Designing a minibinder against HPr

The target is the phosphocarrier protein HPr from Aquisphaera.

Target sequence: METRVDADAECPAPVARREVTIVNAYGLHMRPSTRFVKLAGTFRSDVWVDFRGARANGKSLLEMTCLGAEHGTSLEIEAKGPDAEQAVAALAELVAAGFHMDDENS

Starting binder: SPLSEEEIEEYMEFFKTIEEEMENVSKEQYKKAYKNVKKEFEKLKSAGRMGDPEFKKKAEEILEKISERIDQ

Here is the predicted structure of the unmutated complex.
Amino acid sequence: METRVDADAECPAPVARREVTIVNAYGLHMRPSTRFVKLAGTFRSDVWVDFRGARANGKSLLEMTCLGAEHGTSLEIEAKGPDAEQAVAALAELVAAGFHMDDENS
Amino acid sequence: SPLSEEEIEEYMEFFKTIEEEMENVSKEQYKKAYKNVKKEFEKLKSAGRMGDPEFKKKAEEILEKISERIDQ
Repeated sequence: METRVDADAECPAPVARREVTIVNAYGLHMRPSTRFVKLAGTFRSDVWVDFRGARANGKSLLEMTCLGAEHGTSLEIEAKGPDAEQAVAALAELVAAGFHMDDENS
Repeated sequence: SPLSEEEIEEYMEFFKTIEEEMENVSKEQYKKAYKNVKKEFEKLKSAGRMGDPEFKKKAEEILEKISERIDQ
């Protein structure tokens, strides 16, 4: 009986998750969504955003626009792929910075 | 005060991206997107920020395109 060596086991693709709170006054509207999707598109990992039971592809602007997350609410960012931790860290930083919406810092 | 040139360019990028994505989204998602986009345009209009006629025309076009997908 041949004992199988675990040589063909593939490591699962890295998965990273981060919860982050929306801090800009008008929340996840059209311009913040554009900035998020543009940044997410620079990473190789798949990206998702969860908000109150709704899940959006973080690289789809139309799906992100559907979330409508408001100031003071939280998003869960999830990424899966070779740069998942880097993607989550960068995207969480963008959200925590209020998407750099300078006129919404009240 | 009107939107700056940089702000308008960012909205134009939104419009271009949305137009490219319109094939792969459910009708319910189109309804939600329409509502959120329209609300934002109404806010811009009430704040006097939609004075640029090219921007206003494009904003109206994108709402019409989304609306057509809801009705199909």

Every structure and outcome here is a computed prediction, with nothing measured in a laboratory.

If the starting binder acquires F14M and E40K, which way does binding move? Prediction: sharply downward. Before the mutations, the binder's F14 rests against target M30, L61 and T65, while its E40 hydrogen-bonds to H29 and the backbone of M30. Afterward the model cannot place the binder reliably. An aromatic ring is lost and a charge reversed together, so this trial cannot apportion the blame.

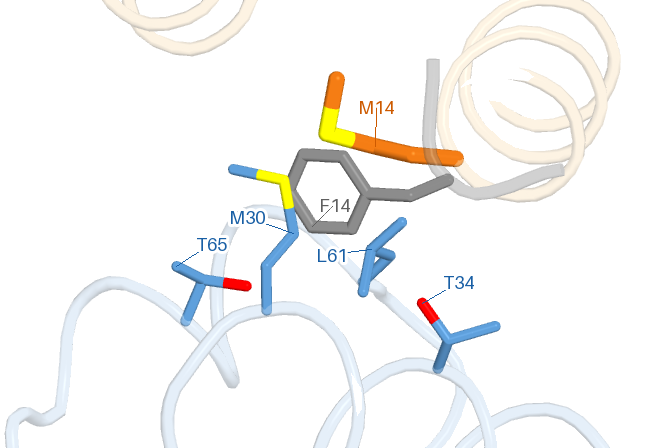
F14M beside target M30, T34, L61 and T65, with the old side chain gray, the new one orange and target residues blue. The close-ups each come from a single predicted structure, whose polar contacts are dashed; a bond that most other predictions lack is treated as absent in the text.

Does E21D improve or worsen binding? Prediction: it worsens it. E21, in the binder's first helix, hydrogen-bonds to target S60 and the backbone of L61 and L62. Aspartate keeps the charge but holds no lasting contact, probably because it is one carbon too short to reach.

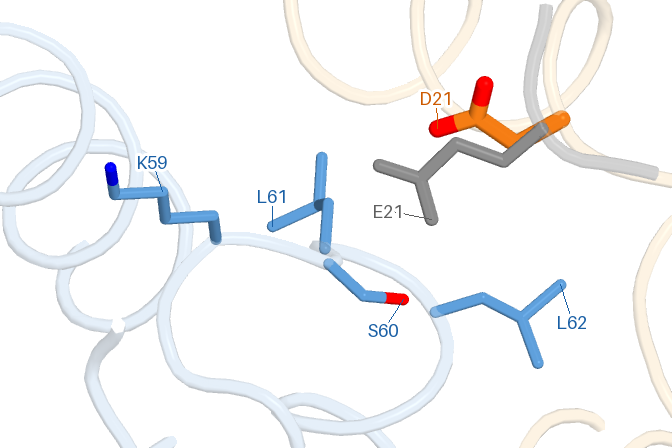
E21D with target K59, S60, L61 and L62.

Is the A33S variant a worse binder than the current lead, still the starting design? Prediction: yes, much worse. A33, in the second helix, sits against target L62, whereas serine only grazes L62, T65 and C66. A hydroxyl is plausibly costly in this largely nonpolar spot.

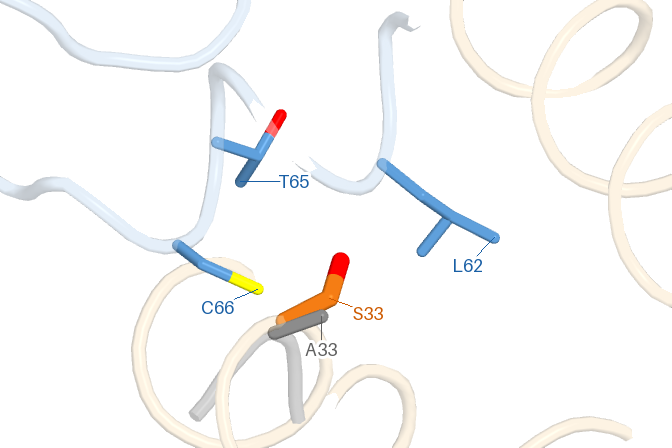
A33S with target L62, T65 and C66.

Does a variant with E10N and F14Y bind less or more avidly? Prediction: far less avidly, and no dependable complex emerges. Neutral asparagine cannot reproduce the salt bridges from binder E10 to target R31 and R35, and tyrosine adds a hydroxyl to the ring lying against target M30, L61 and T65. This trial alone cannot separate the two.

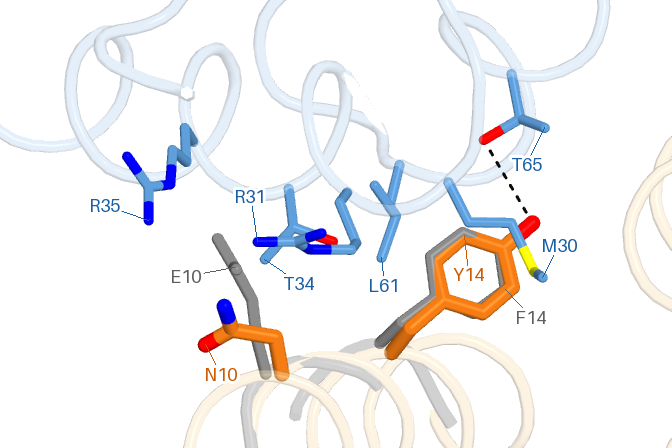
E10N and F14Y with target M30, R31, T34, R35, L61 and T65.

Suppose we introduce K43R: where does binding go? Prediction: upward. The lysine in the second helix only brushes target Y26, but arginine settles against it. Its flat, charged guanidinium group likely suits the aromatic ring. K43R is carried forward in the current lead.

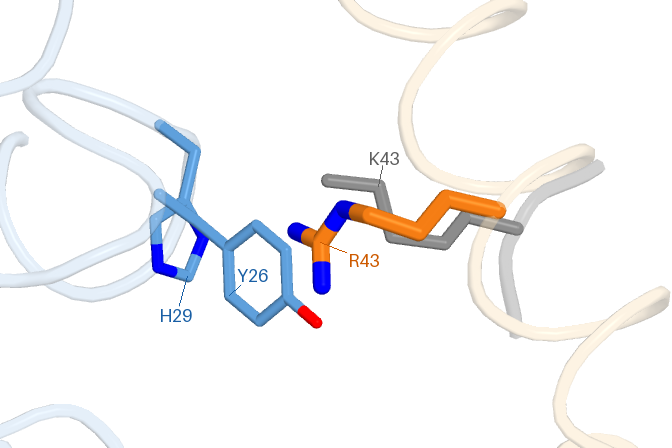
K43R with target Y26 and H29.

Does F14Y on its own help or harm binding? Prediction: neither; it looks neutral. Tyrosine keeps the contacts with target M30, L61 and T65 and adds a hydrogen bond to T65, for no evident gain. This casts suspicion on E10N in the earlier pair, although that variant also lacked R43.

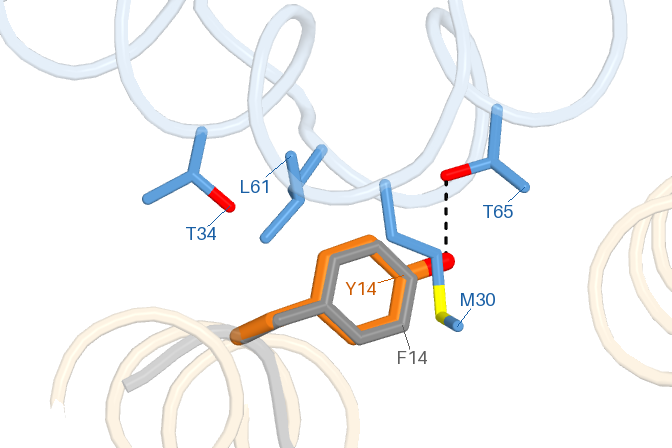
F14Y with target M30, T34, L61 and T65.

Is Y11W worse at binding than the current lead? Prediction: yes, by a wide margin. Both rings lie against target M30 and R31, and binder E21 even gains contact with target L62. The contacts do not explain the drop; perhaps the larger indole fits less comfortably.

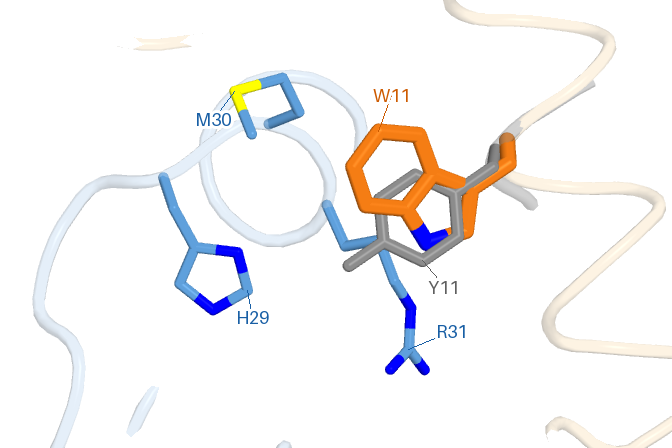
Y11W with target H29, M30 and R31.

With E13K, is the target held less or more avidly? Prediction: about equally. E13, in the first helix, touches target T34 and forms a salt bridge with K38. Lysine gives up both and puts a positive charge near K38, so that bridge seems to contribute little.

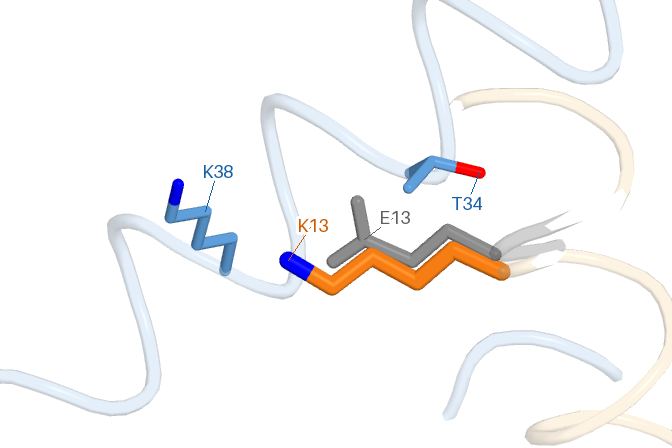
E13K with target T34 and K38.

Which way would E7Q and R69L together move binding? Prediction: probably nowhere. Binder E7 forms a salt bridge with target R31 but also lies near the negative D103. Glutamine still touches R31 while shedding both the attraction and the repulsion, which may cancel. Position 69, in the third helix, has no persistent target contact with either side chain.

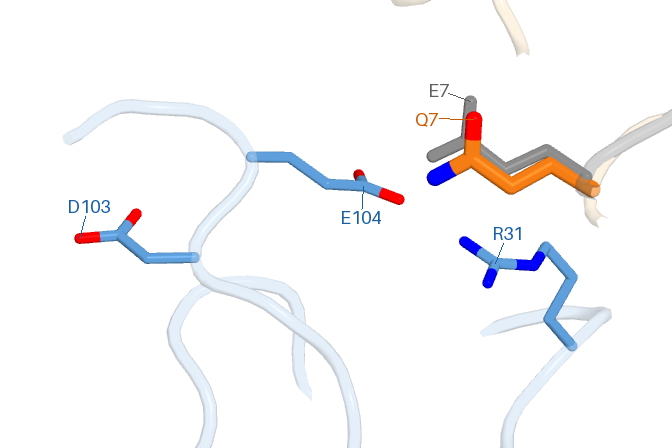
E7Q with target R31, D103 and E104.

Do K32I and R43W improve or worsen binding? Prediction: they worsen it. Binder position 32 still meets target C66, and position 43 still meets Y26, so the contacts offer no explanation. Both mutations exchange a positive charge for a hydrophobic group, and either could be responsible.

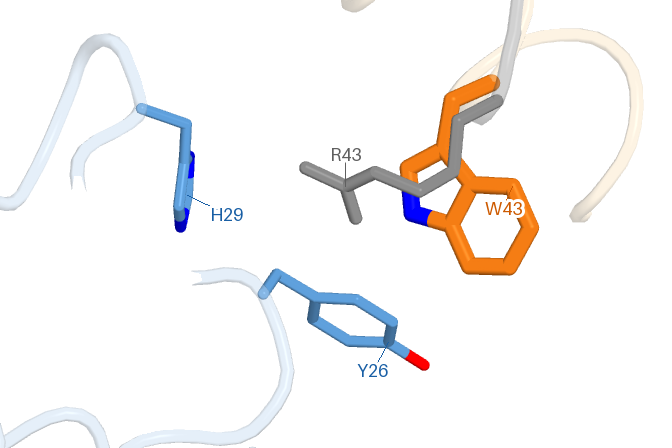
R43W with target Y26 and H29.

Is a variant with E7Q and Y30F worse than the current lead? Prediction: no, it is better. Binder Q7 trades the salt bridge for a hydrogen bond to target D103 while staying against R31. F30 keeps tyrosine's contact with target L62, and a ring without a hydroxyl may suit that leucine better. The earlier neutral pair containing E7Q hints at Y30F, but Q7 lacked this hydrogen bond there, so the credit stays with the pair. Both join K43R in the current lead.

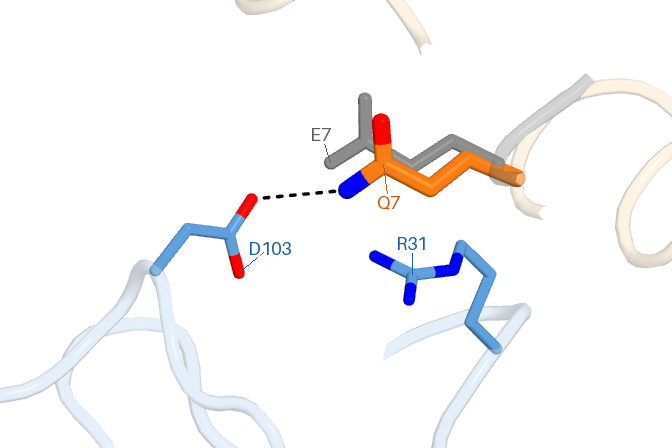
E7Q with target R31 and D103.

Do F30W and F41Y make the binder less or more avid? Prediction: it is about equally avid. W30 still meets target L62, although binder A33 no longer does, and Y41 loses the contact F41 made with target M30. The larger tryptophan might compensate, or those contacts may be dispensable here.

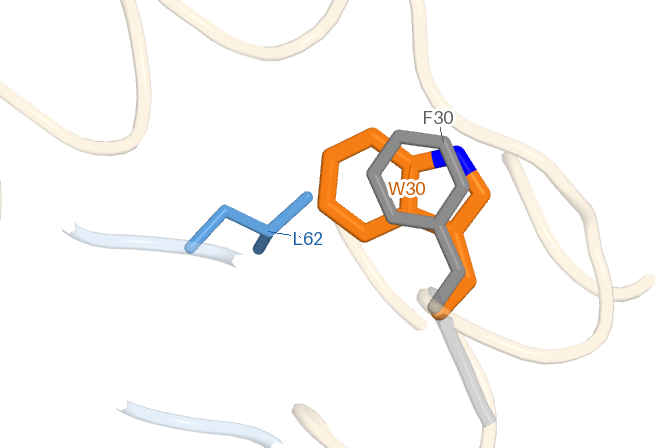
F30W with target L62.

If the current lead acquires E42D, where does binding head? Prediction: it stays flat. Neither acid at this second-helix position engages the target steadily, so shortening it probably matters little. Elsewhere, binder F15 gains contact with target M30 and binder R49 loses a salt bridge to target D103.

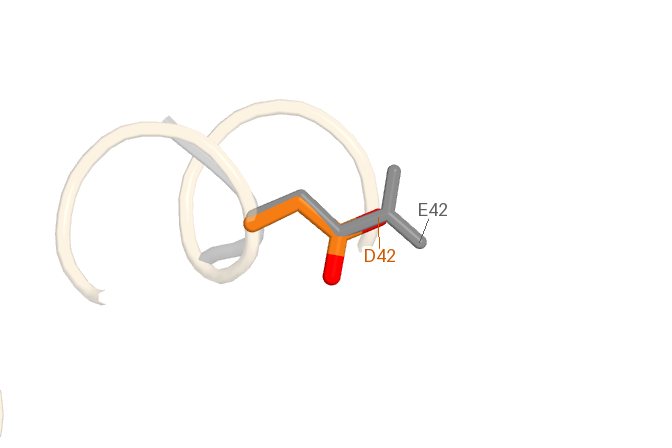
E42D, with no target residue close enough to be drawn.

Does E40K alone improve or worsen binding? Prediction: neither. Lysine remains against target H29 and M30 but swaps its predecessor's hydrogen bonds for one to N105. Binder L3, Q7 and Y11 also pick up contacts with target S106, perhaps offsetting the loss. F14M now looks the likelier culprit in the first trial, though the binder has changed since then.

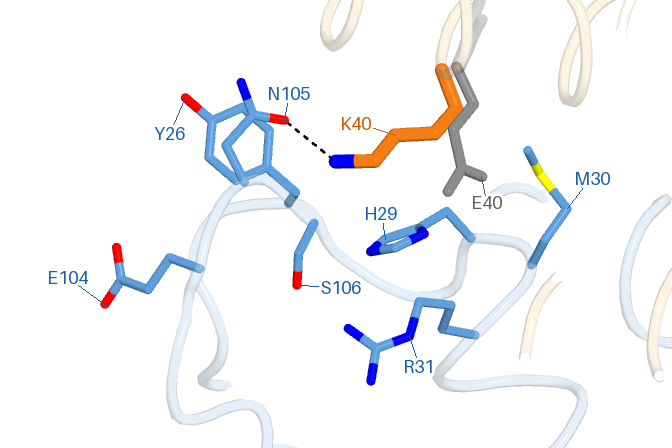
E40K with nearby target residues, including H29, M30, N105 and S106.

Is binding worse with E10K and R43Y? Prediction: yes, far worse, with no trustworthy placement of the binder. Lysine would bring a positive charge to target R31 and R35, where E10 made salt bridges, and tyrosine replaces the arginine against target Y26. Both variants lacking E10 fare very badly, which suggests the acid matters, but each carries a second mutation.

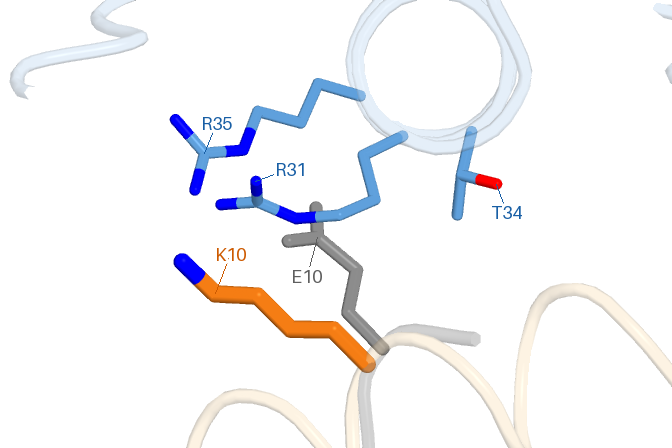
E10K with target R31, T34 and R35, the variant laid onto the earlier design's pose.

Does the E13Y variant bind less or more avidly? Prediction: much the same. Tyrosine lies against target T34 and K38 as glutamate does, without the salt bridge. Again, this site seems largely indifferent to charge.

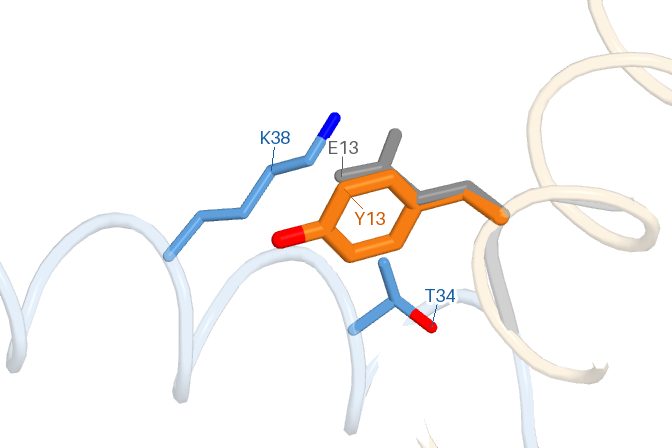
E13Y with target T34 and K38.

And if the mutation is E13W, which way does binding move? Prediction: it stays level. Tryptophan also forgoes the salt bridge, covering target T34 and K38 and reaching L61. Binder E10, F15 and R43 gain contacts with target T34, M30 and H29, respectively. More contact evidently need not mean better predicted binding.

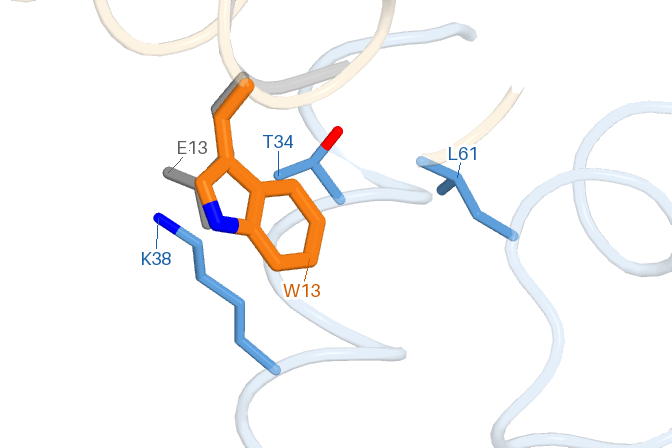
E13W with target T34, K38 and L61.

The best design overall carries E7Q, Y30F and K43R. It is predicted to bind better than the starting design, through a confidently modelled interface.

Final binder: SPLSEEQIEEYMEFFKTIEEEMENVSKEQFKKAYKNVKKEFERLKSAGRMGDPEFKKKAEEILEKISERIDQ

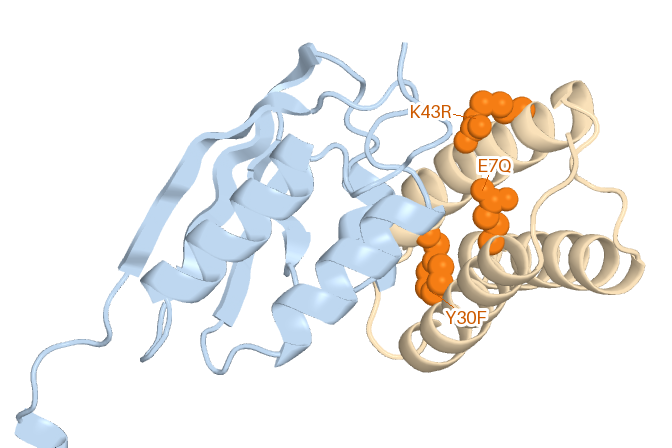
The final complex, with the target pale blue, the binder pale orange and side chains that differ from the start as orange spheres.

So what does this target want? The predictions favor nonpolar cover for its M30, L61 and L62, supplied by the binder's first two helices. That means tyrosine at binder position 11, phenylalanine or tyrosine at 14, and alanine at 33. Phenylalanine at 30, facing target L62, is favored together with glutamine at 7, beside target R31 and D103.

Around that core, the predictions favor glutamate at binder position 21, long enough to reach target S60 and the neighboring backbone, and arginine at 43 against target Y26. Glutamate at 10, facing target R31 and R35, is probably important too. Binder positions 13, 40 and 42 accept the substitutions tried singly, without benefit.

The clearest mutations to avoid are Y11W, E21D and A33S. F14M, K32I, replacements of E10 and aromatic residues at 43 also deserve caution, although their predicted losses all come from paired mutations.